The target is ribosome-binding factor A from Candidatus Terrybacteria, or possibly one domain of it. The site, engaged here by a nanobody, is a largely helical surface where aromatic and aliphatic side chains lie among charged ones.

Target sequence: MDRAKIKKKERLISLLAEIGGSFVRFEVDPNAMVTVTRTELSDDSRTVKFLVSIFPKNKEREILARLNKKNSVFKNYLKAKTRMKFLPSAFFDLDRSWEVELKIGSIKI

Starting nanobody: DVQLQASGGGSVQAGGSLRLSCVASQNISSATLVGWYRQVPGSQRERVALIAGDFLDYAGSVEGRFTISRDNAKNSIYLQMNNLKPEDSAVYYCRAHFDDDYWGQGTQVTVSS

Structure prediction before any mutation:
Amino acid sequence: MDRAKIKKKERLISLLAEIGGSFVRFEVDPNAMVTVTRTELSDDSRTVKFLVSIFPKNKEREILARLNKKNSVFKNYLKAKTRMKFLPSAFFDLDRSWEVELKIGSIKI
Amino acid sequence: DVQLQASGGGSVQAGGSLRLSCVASQNISSATLVGWYRQVPGSQRERVALIAGDFLDYAGSVEGRFTISRDNAKNSIYLQMNNLKPEDSAVYYCRAHFDDDYWGQGTQVTVSS
């Protein structure tokens, strides 16, 4: 993959991360904290995966379900904010990278 | 800094109608997400209506009875509420998302049976 194509994809991921962050802030109850921590775009650019951190923990399932039911809102928000020819479908999932780090730390001890 | 002024609340009998207005202190054409929320004391705010670009989204409990609209020339967001029920009684808040997120001060709706 040439350098120009890599930079274009990186700019698209950065844009999607910004829009995903705004989307979750608008969709989620103000009393819950939801942060987009990682954004992954599929190779064909048809799917964007947002990894999120959710607090409190007991609201994770409810909030993920809500976010994943609102793809039409996400796509229309994305359409209004950009001029993208194809609008990727969004998938939201938990960022569990802290759990991996804890497991690695326990093994070392 | 954007200010939102909500108005149009009041008391009405069940089956009645009210129209809520929300006037922004600046041009709202760049606000891509606008919505109406309501809150009953002791509960969290719930979204009842949203405009996302050209897309309209409603809570199931109000679909078919409430209509959200915007008039960019008047810097206003509206909520038309028809066939009101006592369970619609709440403080209603408008919300507009620019670069930051802004809320109106709320307007009370009281529906008596």
């Amino acid at each position: 993959m040439d350098r120009a194509k890599i930079k274009k994809k990186e700019r698209l991921i950065s844009l999607l991360a910004e829009i995903g962050g705004s989307f979750v802030r608008f969709e989620v109850d103000p009393n819950a904290m939801v942060t987009v921590t990682r954004t992954e775009l599929s190779d064909d650019s048809r799917t964007v995966k947002f990894l999120v951190s959710i607090f409190p923990k007991n609201k994770e399932r409810e909030i993920l379900a809500r976010l994943n039911k609102k793809n039409s809102v996400f796509k229309n928000y994305l359409k209004a904010k950009t001029r993208m020819k194809f609008l990727p479908s969004a998938f939201f999932d938990l960022d569990r990278s802290w759990e991996v780090e804890l497991k690695i730390g326990s093994i070392k001890i | 800094d954007v200010q939102l002024q909500a108005s149009g609340g009041g008391s009405v009998q069940a089956g009645g109608s009210l129209r809520l207005s929300c006037v922004a202190s600046q041009n709202i054409s760049s606000a891509t997400l606008v919505g109406w929320y309501r809150q009953v004391p002791g509960s969290q705010r719930e979204r009842v209506a949203l405009i996302a670009g050209d897309f309209l989204d409603y809570a199931g409990s109000v679909e078919g009875r409430f209509t959200i609209s915007r008039d960019n020339a008047k810097n206003s967001i509206y909520l038309q509420m028809n066939n009101l029920k006592p369970e619609d009684s709440a403080v209603y808040y408008c919300r507009a998302h620019f670069d930051d997120d802004y809320w109106g001060q709320g307007t009370q709706v009281t529906v008596s049976s």

Both chains are numbered sequentially, without an antibody numbering scheme. The site includes target F26, V73 and Y77, bordered by E27, K70, S72, N76 and K81. All structures and binding outcomes here are computational estimates, and none has been measured. Each design is compared with the parent, the best nanobody up to that point.

The first design makes D57→S in CDR2, where the aspartate forms a salt bridge with target K70 and rests against V73. The edit is predicted to be harmful. No reliable binding pose emerges, perhaps because serine cannot pair its charge with the lysine, and the parent stays.

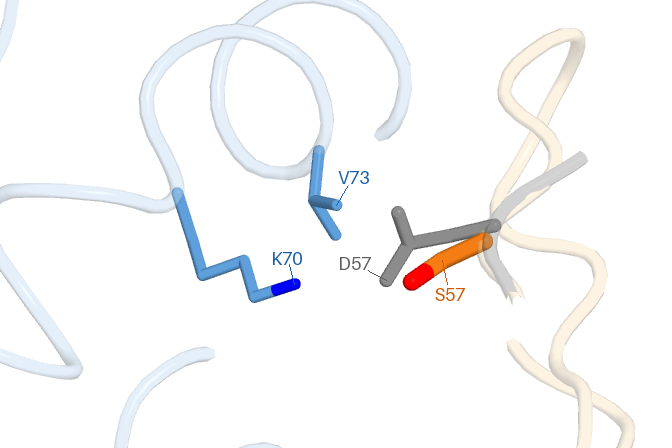
D57→S laid onto the parent's pose near target K70 and V73, with the old side chain gray, the new one orange and target residues blue. Throughout, dashed lines are the polar contacts of just the one model drawn; the text counts only contacts that most of the models share.

The next design combines T32→F, L33→V and G35→E in CDR1. T32 touches target A80 and K81, L33 lies against target F26 and Y77, and G35 has no lasting partner. The set is predicted to be very harmful and is dropped. The binder's placement becomes uncertain; added bulk or charge could be responsible, but the edits cannot be separated.

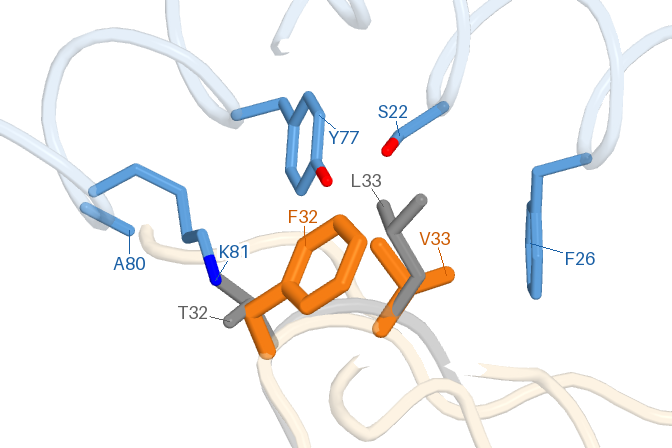
T32→F and L33→V overlaid on the parent's pose, with target S22, F26, Y77, A80 and K81.

F55→I replaces a CDR2 ring that covers target S72, V73 and N76. It is predicted to be severely harmful and is not kept. The complex loses its well-defined arrangement, suggesting that a branched chain cannot simply stand in for the flat ring in these surroundings.

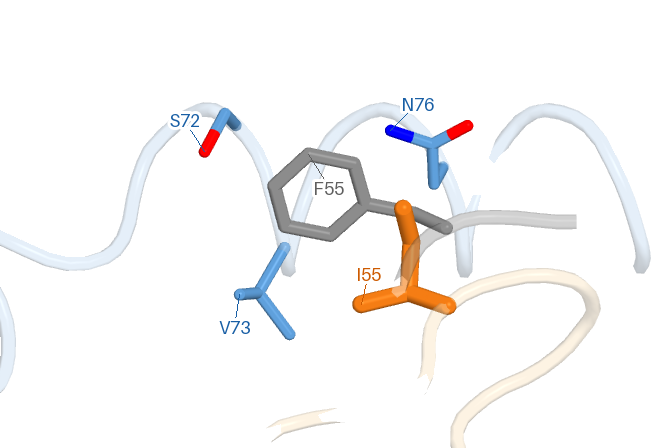
F55→I beside target S72, V73 and N76.

A52→I enlarges a CDR2 residue that only grazes target V73 and N76. This edit is predicted to be helpful, and the design becomes the parent. Isoleucine packs against target N76 and Y77, probably filling space that alanine leaves empty. Nearby, binder L33 loses contact with target Y77, and binder L50 draws back from target F26 and V73.

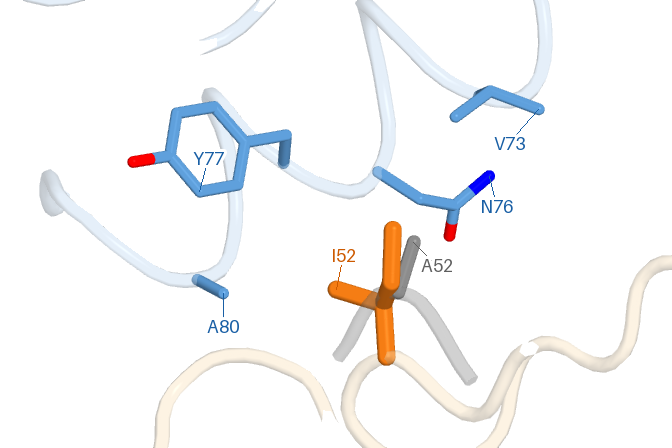
A52→I with target V73, N76, Y77 and A80.

I28→F, T32→V and F55→L come together. I28 has no regular target contact, T32 now meets target Y77 and K81, and F55 still covers target S72, V73 and N76. The prediction is that the combination is harmful, so the parent stands. F28 finds no partner, V32 adds target A80, and L55 gives up target S72. Binder Q44 and I52 gain contacts with target N31 and F26, respectively, while binder D57 leaves target V73. Thinner packing around S72 and V73 may outweigh the gains.

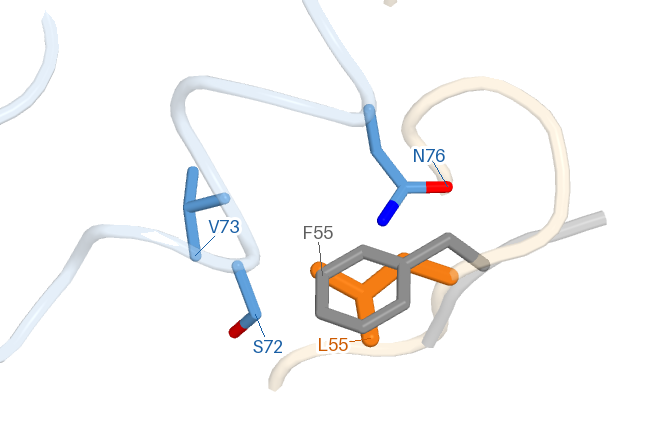
F55→L with target S72, V73 and N76.

Another design joins L33→F, D57→S and D99→T. L33 touches target F26, while D57 and the CDR3 residue D99 form salt bridges with target K70 and K81, respectively. The edits are predicted to be strongly harmful and are discarded. No dependable pose remains. Removing acidic partners from both lysines is a plausible cause, although the larger residue at 33 may contribute.

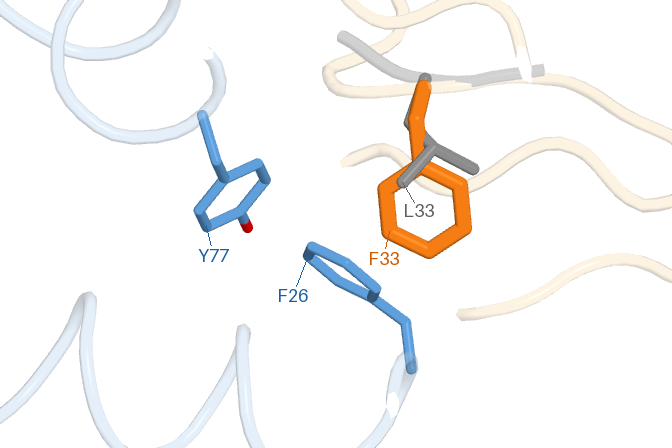
L33→F superposed on the parent's pose, with target F26 and Y77.

F55→L is then tried alone, removing the ring from target S72, V73 and N76. By itself it is predicted to be very harmful, and the parent is retained. The binder cannot be placed reliably, which suggests that with its present neighbors, position 55 depends on the ring's broad surface.

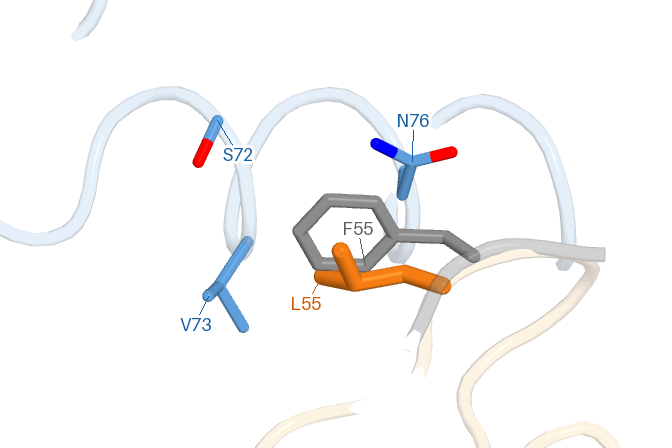
F55→L among target S72, V73 and N76.

L33→Y, F55→Y and D57→I alter residues that meet target F26, the S72–V73–N76 patch, and K70 with V73, respectively. A very harmful effect is predicted, and none is carried forward. The pose is again unresolved. Loss of the acid at 57 fits the earlier serine result, but either tyrosine might also crowd the interface.

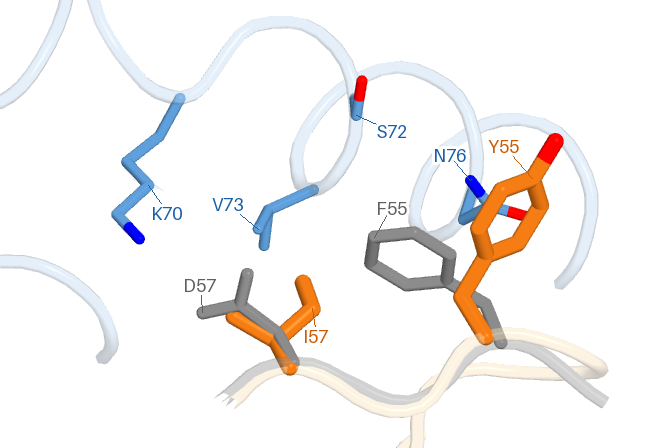
F55→Y and D57→I laid onto the parent's pose, with target K70, S72, V73 and N76.

T32→V, on its own, exchanges a hydroxyl for a methyl group in a residue touching target Y77 and K81. The edit is predicted to be harmless but brings no clear gain, so the parent is unchanged. Valine keeps the same partners, implying that shape matters more here than the hydroxyl.

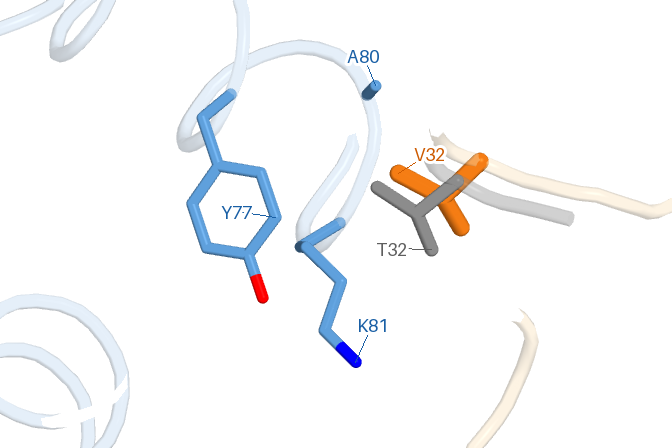
T32→V near target Y77, A80 and K81.

The next design carries L33→I, L50→R and R95→E. L33 touches target F26, and L50 skims target V73. R95, in CDR3, both lies against target F26 and hydrogen-bonds to its backbone. The group is predicted to be severely harmful and is set aside, with no trustworthy pose. Glutamate cannot donate arginine's hydrogen bond, and arginine at 50 would bring charge to a nonpolar patch; either could explain the loss.

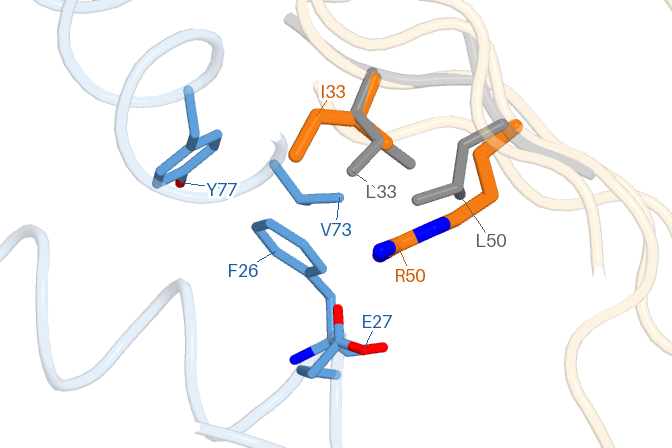
L33→I and L50→R overlaid on the parent's pose, with target F26, E27, V73 and Y77.

S30→R changes a CDR1 residue with no consistent target contact. It is predicted to be harmless, with essentially no effect, and is not adopted. Arginine likewise finds no partner, probably because this position lies outside the interface.

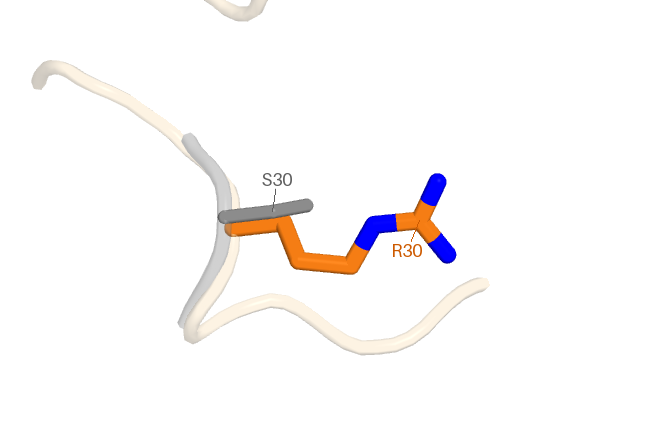
S30→R, with no target residue close enough to draw.

D54→E lengthens a CDR2 acid that also lacks a stable target contact. The change is predicted to be harmful, and the parent stays. Glutamate remains unengaged, while binder R45 gains a backbone hydrogen bond to target D29. These contacts do not explain the decline.

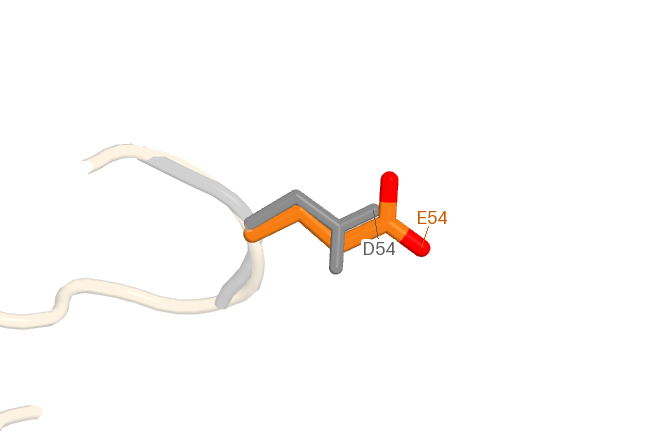
D54→E, with no target residue near enough to show.

T32→V, L33→A and F55→L are now combined. The old residues touch target Y77 and K81, target F26, and target S72, V73 and N76, respectively. Together the edits are predicted to be very helpful, and all three pass into the new parent. V32 keeps target Y77, A33 keeps F26, and L55 keeps S72 and V73. Binder L50 regains its packing on target F26 and V73, and binder H97 settles against target F26, while binder Q44 leaves target D29.

Smaller side chains may let the surfaces seat more closely. Since T32→V alone is neutral and F55→L alone is very harmful in the predictions, L33→A may be what makes leucine workable at 55. It is never tried alone, however, so the credit belongs to the combination.

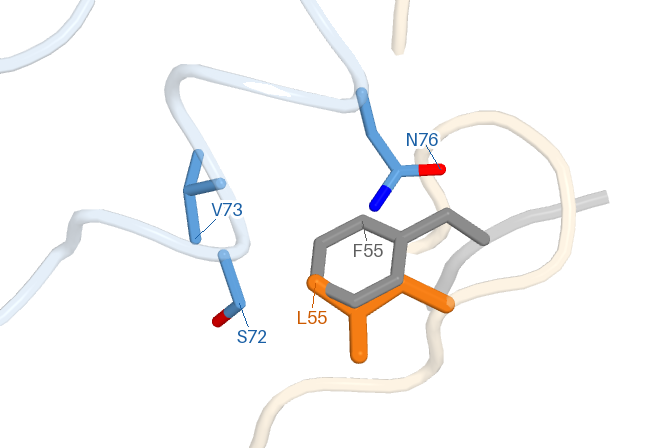
F55→L alongside target S72, V73 and N76.

H97→K replaces a CDR3 histidine that packs against target F26 and Y77 and hydrogen-bonds to Y77. This is predicted to be harmful and is not retained. Lysine keeps only the F26 packing and brings positive charge close to target K81, whose salt bridge with binder D99 disappears. Lost ring contacts and charge repulsion probably both contribute.

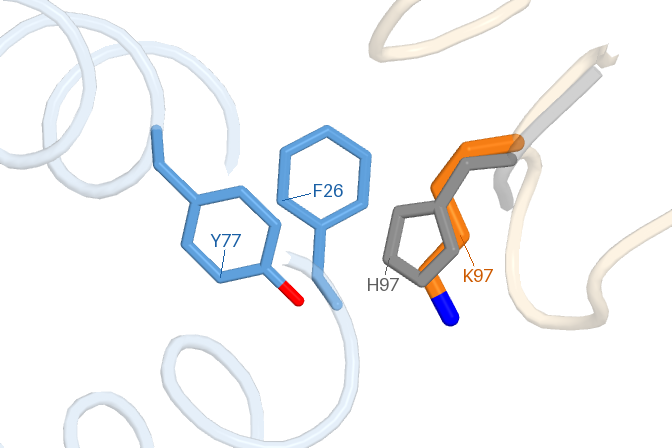
H97→K with target F26 and Y77.

D54→Q removes the charge from a residue that now brushes target N76. The edit is predicted to be harmless, leaving the parent in place. Glutamine makes the same glancing contact, so the charge appears dispensable in this parent.

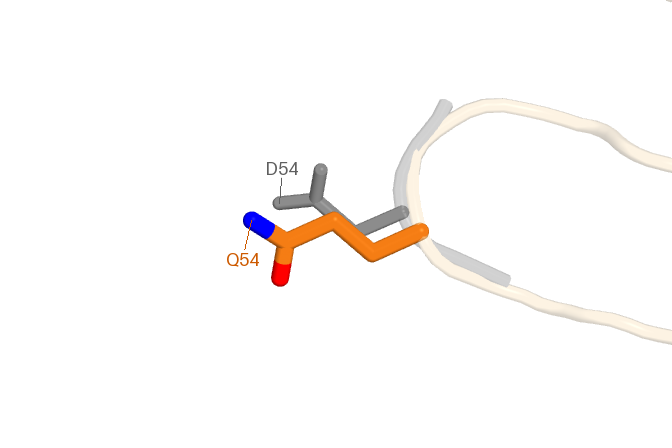
D54→Q, with no target residue within drawing range.

D57→P, R95→S and F98→K change, respectively, the salt-bridge partner of target K70, the hydrogen-bond donor to target F26, and a ring at the fringe of target K81. The three are predicted to be strongly harmful and are dropped. No convincing pose is found, plausibly because polar anchors vanish while positive charge is added near K81, though no edit is isolated.

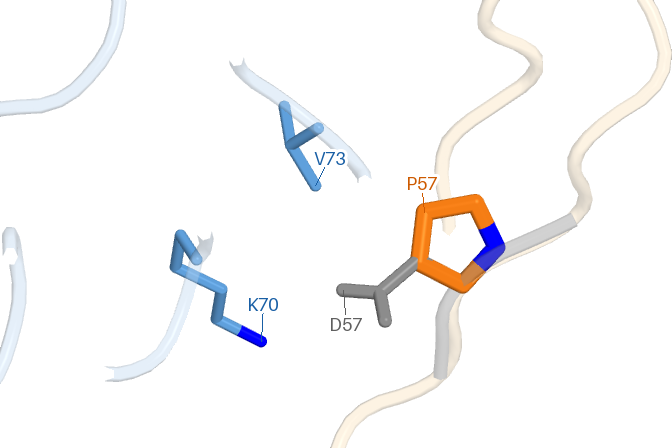
D57→P laid onto the parent's pose, with target K70 and V73.

The best design overall carries T32→V, L33→A, A52→I and F55→L. It is predicted to bind far better than the starting nanobody, through a confidently modelled interface.

Final nanobody: DVQLQASGGGSVQAGGSLRLSCVASQNISSAVAVGWYRQVPGSQRERVALIIGDLLDYAGSVEGRFTISRDNAKNSIYLQMNNLKPEDSAVYYCRAHFDDDYWGQGTQVTVSS

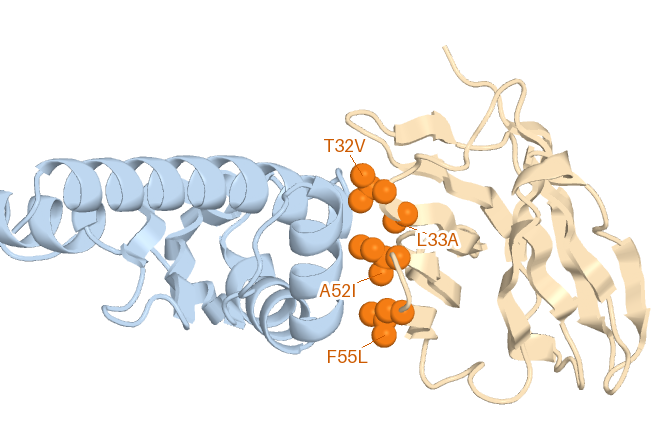
The whole final complex, with the target pale blue, the binder pale orange and side chains that differ from the start as orange spheres.

The predictions favor a closely fitted nonpolar center. Target F26 and V73 take binder L50, target N76 and Y77 take the larger I52, and binder H97 offers a ring to target F26 and Y77 and a hydrogen bond to the latter. Compact V32 and A33 suit the interface together with L55; while L33 remains, phenylalanine is the preferred residue at 55.

Around this center, the favored design keeps binder R95 for the backbone of target F26, binder R47 for target E27, and acids at binder 57 and 99 for target K70 and K81. Of these, only position 57 is tested alone. The predictions argue against removing that acid, placing lysine at 97, using glutamate at 54, or shrinking 55 in isolation. Aromatic residues at 32 or 33 also fare poorly, though they appear only alongside other edits.